The target is a bacterial protein containing a uracil-DNA glycosylase-like domain. The site, which is engaged by an antibody Fv, combines a helix and loop from the first half of the chain with the C-terminal helix and its tail.

Target sequence: MPTYQPDILAPGLDVVFCGINPALTAQADGYNFSSPTNRFWTAIYRAGFTDRQLAPSEERTLLDYGCGITAVVARPTSAAHEVSNVEIRQSLSAFDTKMRNIAPGTLAFLGKPAISVALGTNSVGWGLQRDTVADAAAWVLPNPSGRNQRFTLEALVAAYAELYDYVAMNRSR

Starting Fv: VH: QVQLQQWGAGLLKPSETLSLTCAVYGGSFKGYKWSWIRQPPGKGLEWIGEITRDGTTNYNPSLKSRVTMSVDTSKNQFSLKVSSVTAADTAVYFCARFPSGQSDEDVWGKGTTVTVSS VL: QSVLTQPPSASGTPGQRVSISCSGSSSNIGIRLVWWYQQLPGTAPKLLIFGNIKRPSGVPDRFSGSKSGTSASLAISGLRSEDEADYYCAARDLITLAIVFGTGTKVTVL

The predicted pose of the binder on its target:
């Protein structure tokens, strides 16, 4: 069984998707977003980041698409709400250093909690943020977990497609 | 410079199967979606479907029941089959790659005229 | 059945500005990027605009694109006789992932 490696990273990625922390199911299965009810792999495929729907076991292939995965907090839990704002804040220095070393174009946070702590505000909107994080553009996406009942699959894919189109428009240099 | 070269039979009888092939030269086959498009005489463009190197397909819902696409990765080729053709399938058929997050440019084949006799 | 609606024709004299509308829906133009094609008789379409507003290398700046809500527009300023062609908009549909073309507009230079 493969050892779980939460970070799927390389220098110069277009987008790094940033979860709050690893799920216990991901740790057990050895792959990010491995729960059958998690919509991450479907959402990025339908949005256009990948040309087919990747299985969780194919997660390192994501680097070939210019995308990566990381988490702000390293401790795995069964639900993201088990991670306090204090724990997030304590993790930000290491996260910032790691992301500056990778130097991605955009950091896409999967939900509001981690980015709210990183920006020091309770008023975080969806989409592109005015301030950067680790010198990258910061974007807020809905959490892809099947537990996120606020977003239908269609609404989730729409939010991810907006990011995809933003990245595509800004790739021409 | 990526180029597309396409070929296939241009004259068919009703009920036959249309079969076209497109070869990709001068660039990567991987990481892109490869499409077929048709244009009946004097009419607009209709997207037929797309395929990836791994064989994942997505078809125009109005044509899905009659369309099959395939890839030959060893030759960097992709193919279209349309079953049970009628005069309504008479068109110029193009292969193409559209703009995406992977490239700002598109590439089109020169087209193949397919005529289905009445 | 998703179809992007364009006027069937548009015309102008040399030097004039011609605009071509493209009307779609919330599942295509409303959420996704729009691109535009020029098609000269007997040839494959040629990309004029992608990403709503961007021109590929070699496309003159007299061609411009815009998007508002569920509609997009292509403008041709300084119209020339070589601009006589068919023009098509296109976008992906978020739900089906299909590419949807516009109905096409024939531009005539008078």
């Amino acid at each position: 069984m493969p050892t779980y490696q939460p970070d799927i990273l390389a220098p110069g990625l277009d987008v790094v998707f940033c979860g709050i922390n690893p799920a216990l199911t991901a740790q057990a299965d050895g792959y990010n977003f491995s729960s059958p009810t998690n919509r991450f792999w479907t959402a990025i495929y339908r949005a256009g980041f990948t040309d087919r729907q990747l299985a969780p076991s194919e997660e390192r292939t994501l680097l070939d698409y210019g995308c990566g995965i990381t988490a702000v907090v390293a401790r795995p839990t069964s639900a993201a709400h088990e991670v306090s704002n204090v724990e997030i804040r304590q993790s930000l220095s290491a996260f910032d250093t790691k992301m500056r070393n990778i130097a991605p174009g955009t950091l896409a946070f999967l939900g509001k909690p981690a980015i709210s702590v990183a920006l020091g505000t309770n008023s975080v909107g969806w989409g592109l943020q005015r301030d950067t994080v680790a010198d990258a553009a910061a974007w807020v996406l809905p959490n892809p977990s099947g537990r996120n009942q606020r977003f239908t699959l269609e609404a989730l894919v729409a939010a991810y497609a907006e990011l995809y189109d933003y990245v595509a428009m800004n790739r021409s240099r | 410079q990526v180029q597309l070269q396409q070929w296939g039979a241009g004259l068919l009888k009703p009920s036959e199967t249309l079969s076209l092939t497109c070869a990709v030269y001068g660039g990567s086959f991987k990481g892109y979606k490869w499409s077929w498009i048709r244009q009946p005489p004097g009419k607009g463009l209709e997207w037929i479907g797309e395929i990836t190197r791994d064989g994942t397909t997505n078809y125009n819902p109005s044509l899905k029941s009659r369309v099959t696409m395939s890839v030959d990765t060893s030759k960097n080729q992709f193919s279209l089959k349309v079953s049970s053709v009628t005069a309504a399938d008479t068109a110029v058929y193009f292969c193409a790659r559209f703009p995406s997050g992977q490239s700002d440019e598109d590439v089109w084949g020169k087209g193949t005229t397919v005529t289905v006799s009445s | 059945q998703s179809v992007l609606t364009q006027p069937p024709s548009a015309s102008g004299t040399p030097g004039q500005r011609v605009s071509i509308s493209c009307s779609g829906s919330s599942s295509n133009i409303g959420i996704r990027l729009v691109w535009w094609y020029q098609q000269l008789p007997g040839t494959a379409p040629k990309l004029l605009i992608f990403g709503n507003i961007k021109r590929p290398s070699g496309v003159p700046d007299r061609f411009s694109g815009s998007k508002s809500g569920t509609s997009a527009s292509l403008a041709i300023s300084g119209l020339r006789s070589e601009d006589e062609a068919d023009y098509y908009c296109a976008a992906r549909d978020l739900i089906t992932l299909a590419i949807v073309f516009g109905t096409g507009t024939k531009v005539t230079v008078l």

All structures and changes in binding described here come from computation, not measurement. Binder residues are marked HC (heavy chain) or LC (light chain), and numbering runs sequentially along each chain rather than following an antibody scheme. Each step mutates the parent, meaning the best design so far.

Q: HC Thr56 grazes target Tyr45 and Arg52, and HC Ser100 grazes target Tyr164. Would isoleucine in place of HC Thr56, with arginine in place of HC Ser100, be a predicted gain or loss for binding?

A: A large predicted loss. The variant finds no reliable pose, so contacts cannot explain the result. The larger side chains may not fit, but their effects cannot be separated. The starting design remains the parent.

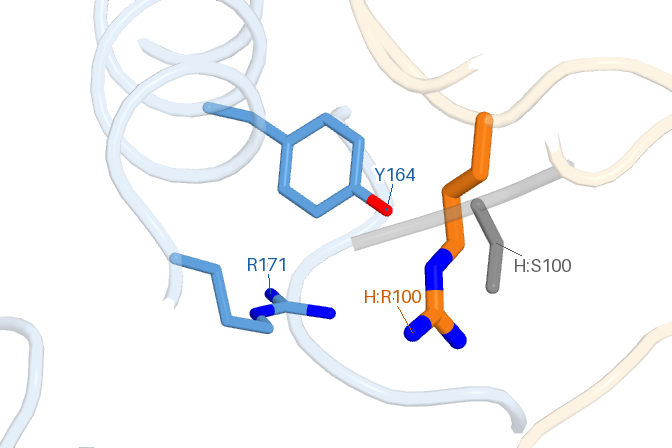
Arginine in place of HC Ser100 is shown with target Tyr164 and Arg171, the old side chain gray, the new one orange and the target residues blue. Dashes in these pictures mark polar contacts in a single prediction; a bond that most other predictions lack is treated as absent in the text.

Q: LC Leu33 lies against target Asp165 and Met169, and its backbone hydrogen-bonds to that aspartate. Does a variant with arginine in place of LC Leu33, and leucine in place of the lightly engaged HC Thr56, bind more tightly than the parent in the model?

A: No, it is predicted to bind far less tightly, and its placement is uncertain. Arginine may be a poor substitute for a nonpolar group beside methionine, though either mutation could be responsible. Neither is kept.

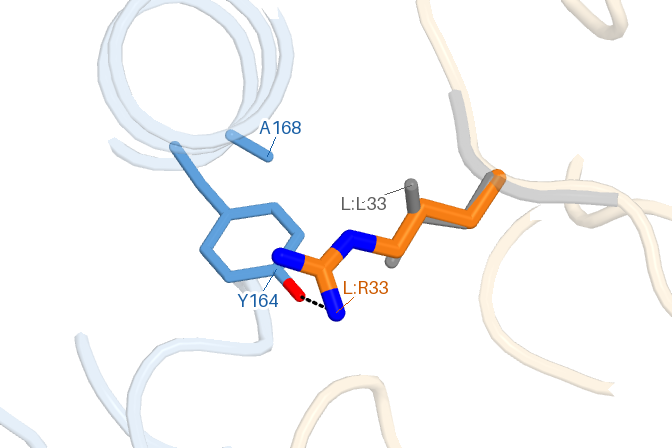
Arginine in place of LC Leu33 is shown with target Tyr164 and Ala168, the old binder overlaid on the new pose.

Q: HC Asp104 hydrogen-bonds to target Ser172. LC Arg32 forms a salt bridge with target Asp165, rests on target Ala161 and hydrogen-bonds to the backbone of target Ala47. Assume asparagine in place of HC Asp104 and leucine in place of LC Arg32. Is binding predicted to drop?

A: Yes, it is predicted to drop steeply. No dependable complex emerges, and the parent stays. Asparagine can still hydrogen-bond, whereas leucine supplies neither of arginine's polar interactions, so chemistry casts more suspicion on the LC mutation.

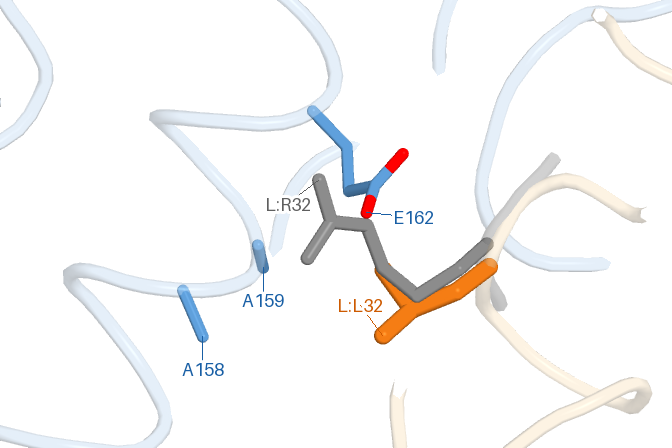
Leucine in place of LC Arg32 is shown with target Ala158, Ala159 and Glu162, the old binder overlaid on the new pose.

Q: Would leucine in place of LC Arg32 alone, the residue linking target Ala47 and Asp165, be a computed gain or loss for binding?

A: A large computed loss, again without a trustworthy pose. This mutation is enough to do the damage and is discarded. The arginine probably anchors the binder by gripping both parts of the site at once.

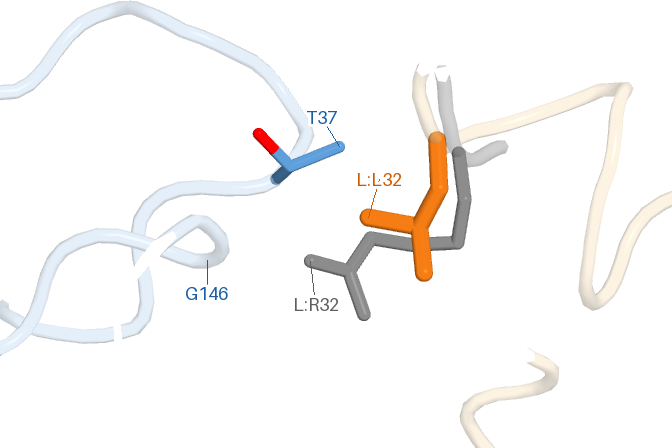
Leucine in place of LC Arg32 is shown with target Thr37 and Gly146, the old binder overlaid on the new pose.

Q: Take aspartate in place of HC Thr56, near target Tyr45 and Arg52, and glutamine in place of LC Leu33, which contacts target Asp165 and Met169. Is this variant expected to bind more tightly than the parent?

A: No, much weaker binding is expected, with no clear pose, and the pair is dropped. Polar glutamine may suit the methionine less well than leucine does. However, both replacements of LC Leu33 come with a mutation of HC Thr56, so the cause stays open.

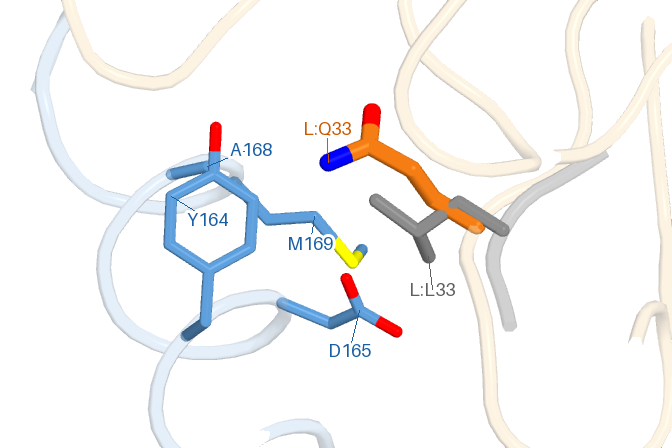
Glutamine in place of LC Leu33 is shown with target Tyr164, Asp165, Ala168 and Met169.

Q: HC Thr52 sits against target Asp51, while HC Ser100 just reaches target Tyr164. Would glutamine in place of HC Thr52, with phenylalanine in place of HC Ser100, be a predicted gain or loss?

A: A heavy predicted loss, so the parent stands. Both mutations enlarge small residues and might crowd the interface, but the complex is too uncertain to show this.

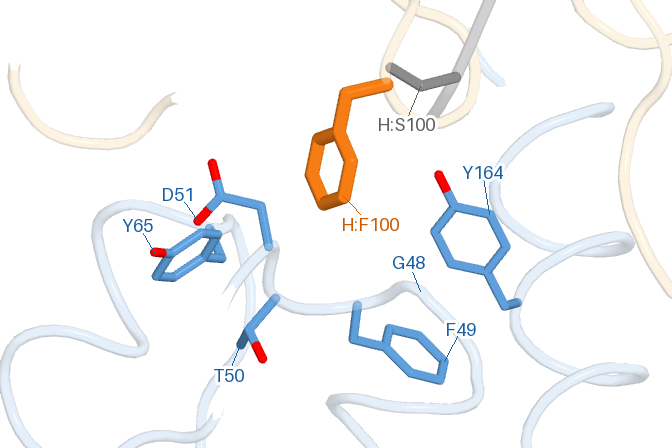
Phenylalanine in place of HC Ser100 is shown with target Gly48, Phe49, Thr50, Asp51, Tyr65 and Tyr164.

Q: LC Leu94 contacts target Val157 and Ala158. With isoleucine in place of LC Leu94, and aspartate in place of HC Ser100 beside target Tyr164, is modelled binding tighter than the parent's?

A: Yes, modelled binding is tighter, and this variant becomes the parent. The pose shifts. LC Ile94 keeps both nonpolar contacts and adds a backbone hydrogen bond to target Arg46, while HC Asp100 has no lasting target contact. Elsewhere, HC Gln102 settles onto target Ala168, HC Asp54 loses its packing against target Arg52, and HC Gly101 loses backbone hydrogen bonds to target Tyr164 and Arg171. The benefit may come from this reseating as a whole, and neither mutation can be credited alone.

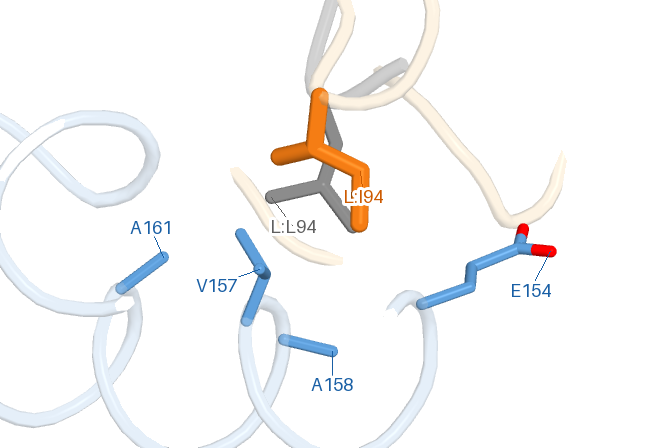
Isoleucine in place of LC Leu94 is shown with target Glu154, Val157, Ala158 and Ala161.

Q: LC Lys54 lies along target Met169. Assume glutamine in place of this lysine. Is binding predicted to drop?

A: Yes, it is predicted to drop, so lysine stays. The glutamine only brushes target Met169 and Arg173. Lysine's longer hydrocarbon stem probably covers the methionine better, illustrating how a charged residue can also provide nonpolar contact.

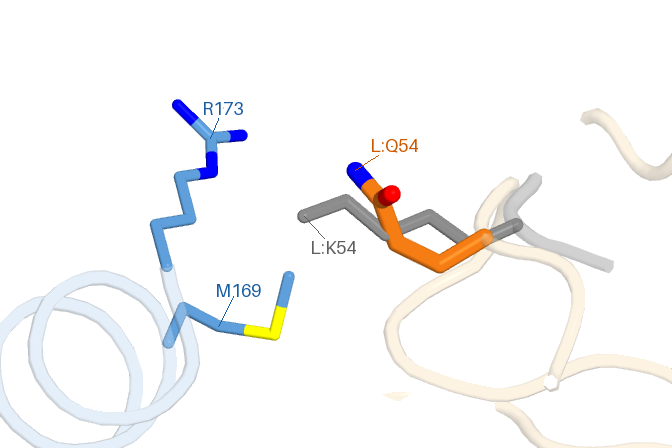
Glutamine in place of LC Lys54 is shown with target Met169 and Arg173.

Q: HC Lys33 makes slight contact with target Asp51, and LC Ile94 engages target Arg46, Val157 and Ala158. Would glutamate in place of HC Lys33, with serine in place of LC Ile94, be a computed gain or loss?

A: A large computed loss, leaving no credible pose. Glutamate could repel the target aspartate, and serine offers little nonpolar surface to the helix. Either or both may matter, and neither is carried forward.

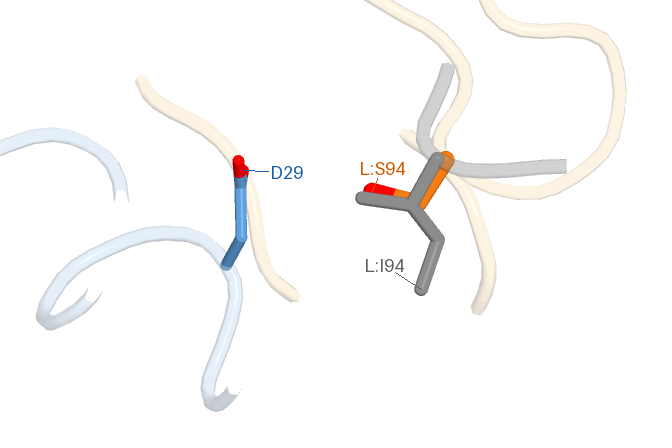
Serine in place of LC Ile94 is shown with target Asp29, the old binder overlaid on the new pose.

Q: HC Gln102 rests on target Tyr164 and Ala168 and hydrogen-bonds to target Asp165. LC Ile95 touches target Glu154 and makes a backbone hydrogen bond to target Arg46. Does phenylalanine in place of HC Gln102, with aspartate in place of LC Ile95, give tighter predicted binding than the parent?

A: No, predicted binding is far weaker, and the parent is retained. Without a reliable pose the reasons are conjecture: phenylalanine's side chain cannot make glutamine's hydrogen bond, and aspartate would put negative charge beside the target glutamate.

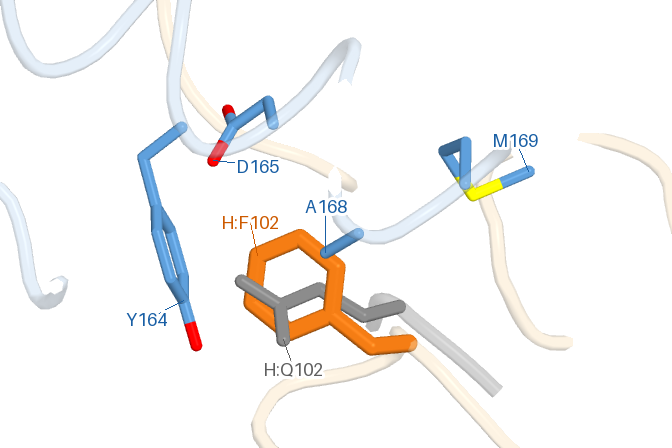
Phenylalanine in place of HC Gln102 is shown with target Tyr164, Asp165, Ala168 and Met169.

Q: Neither HC Asp100 nor HC Gly101 holds a steady target contact in the parent. Assume serine in place of HC Asp100, as in the starting design, and leucine in place of HC Gly101. Is binding predicted to drop?

A: No, it is predicted to rise, and this is the new parent. In a shifted pose, HC Leu101 nestles among target Phe49, Tyr164, Val167, Ala168 and Arg171, making backbone hydrogen bonds to the tyrosine and arginine. HC Gln102 leaves target Ala168, but three contacts return: HC Asp54 packing against target Arg52, and hydrogen bonds from LC Arg32 to target Ala47 and from the LC Leu33 backbone to target Asp165. Filling a largely hydrophobic pocket is a likely reason, although the restored serine, whose backbone bonds to target Arg171, may contribute.

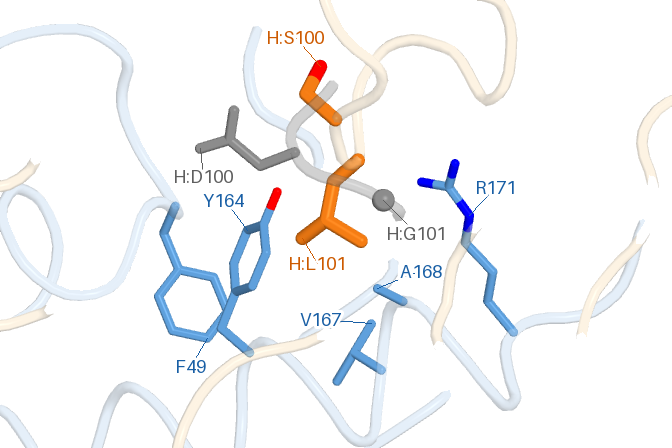
Leucine in place of HC Gly101 and serine in place of HC Asp100 are shown with target Phe49, Tyr164, Val167, Ala168 and Arg171, the old binder overlaid on the new pose.

Q: LC Ile94 still rests on target Val157 and Ala158. Would tryptophan in place of it be a predicted gain or loss for binding?

A: A large predicted loss, so isoleucine stays. Tryptophan keeps both contacts and also reaches target Glu154, but LC Lys54 loses a hydrogen bond to the backbone of target Ala168. The bulky ring may disturb the fit elsewhere along the helix, outweighing its extra contact.

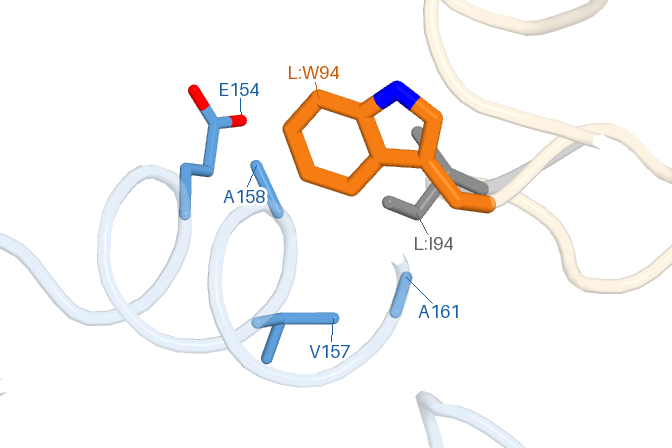
Tryptophan in place of LC Ile94 is shown with target Glu154, Val157, Ala158 and Ala161.

Q: LC Gly51 skims target Met169. Is a variant with aspartate in place of this glycine expected to bind more tightly than the parent?

A: Yes, tighter binding is expected, and the mutation is carried forward. The aspartate only grazes target Ala168 and Met169, so direct contacts do not explain the gain. It might steady its own loop or attract the arginines of the target's tail from a distance.

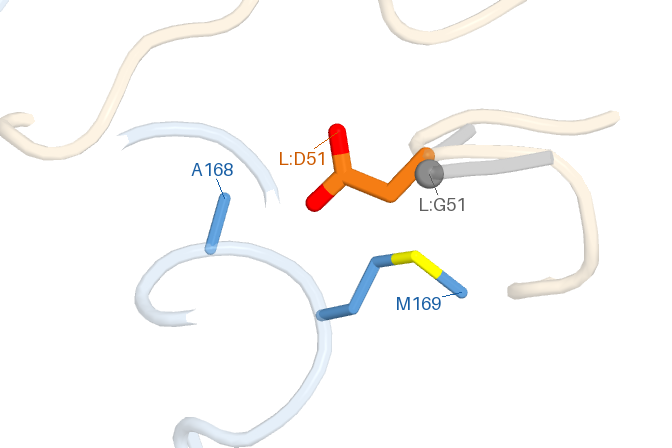
Aspartate in place of LC Gly51 is shown with target Ala168 and Met169.

Q: HC Asp54 lies against target Arg52 and forms a salt bridge with it. Assume arginine in place of HC Asp54. Is binding predicted to drop?

A: Yes, a sharp drop is predicted, and aspartate is retained. The new arginine still touches target Arg52, bringing two positive charges close together. Trading attraction for repulsion is the likely cause.

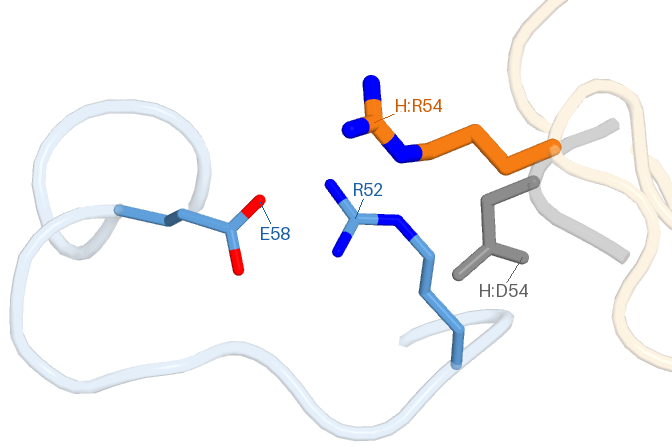
Arginine in place of HC Asp54 is shown with target Arg52 and Glu58.

Q: HC Leu101 contacts target Phe49, Tyr164, Val167 and Ala168, with backbone hydrogen bonds to target Tyr164 and Arg171. Would threonine in place of this leucine be a computed gain or loss?

A: A large computed loss, so leucine stays. Threonine lies against only target Tyr164 and Arg171, and its backbone bonds to target Arg173 instead. It is probably too short and polar to fill the pocket, which supports a role for the leucine side chain itself.

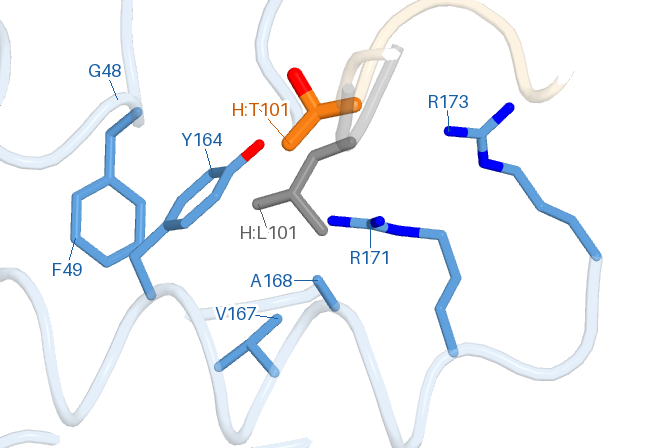
Threonine in place of HC Leu101 is shown with target Gly48, Phe49, Tyr164, Val167, Ala168, Arg171 and Arg173.

The best design overall has leucine in place of HC Gly101, aspartate in place of LC Gly51 and isoleucine in place of LC Leu94. It is predicted to bind far better than the starting design, through a confidently modelled interface.

Final Fv: VH: QVQLQQWGAGLLKPSETLSLTCAVYGGSFKGYKWSWIRQPPGKGLEWIGEITRDGTTNYNPSLKSRVTMSVDTSKNQFSLKVSSVTAADTAVYFCARFPSLQSDEDVWGKGTTVTVSS VL: QSVLTQPPSASGTPGQRVSISCSGSSSNIGIRLVWWYQQLPGTAPKLLIFDNIKRPSGVPDRFSGSKSGTSASLAISGLRSEDEADYYCAARDIITLAIVFGTGTKVTVL

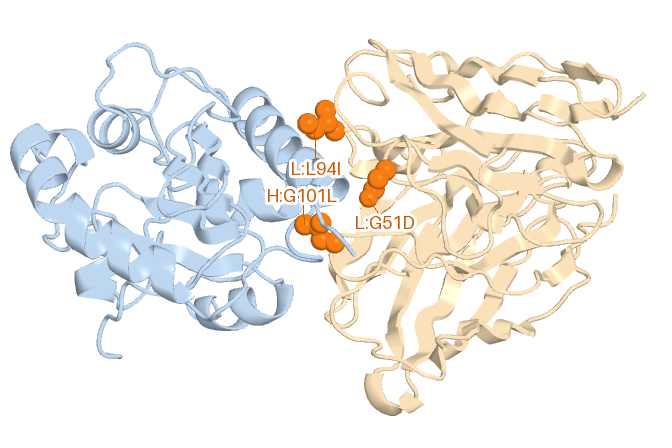
The whole final complex is shown with the target pale blue, the binder pale orange and the side chains that differ from the start as orange spheres.

Against this target, the predictions favor a hydrophobic anchor supported by matched charges. They call for leucine at HC 101 in the pocket formed by target Phe49, Tyr164, Val167 and Ala168, arginine at LC 32 linking target Asp165 and Ala47, and aspartate at HC 54 facing target Arg52. They also favor a medium-sized aliphatic residue at LC 94 against target Val157 and Ala158, lysine at LC 54 along target Met169 and, for unclear reasons, aspartate over glycine at LC 51.

They argue against removing the charge at LC 32, reversing it at HC 54, placing a small polar residue at HC 101 or putting a bulky ring at LC 94. Keeping LC Leu33, LC Ile95, HC Lys33 and the small residues at HC 52, 56 and 100 also looks prudent, though that evidence comes only from paired mutations.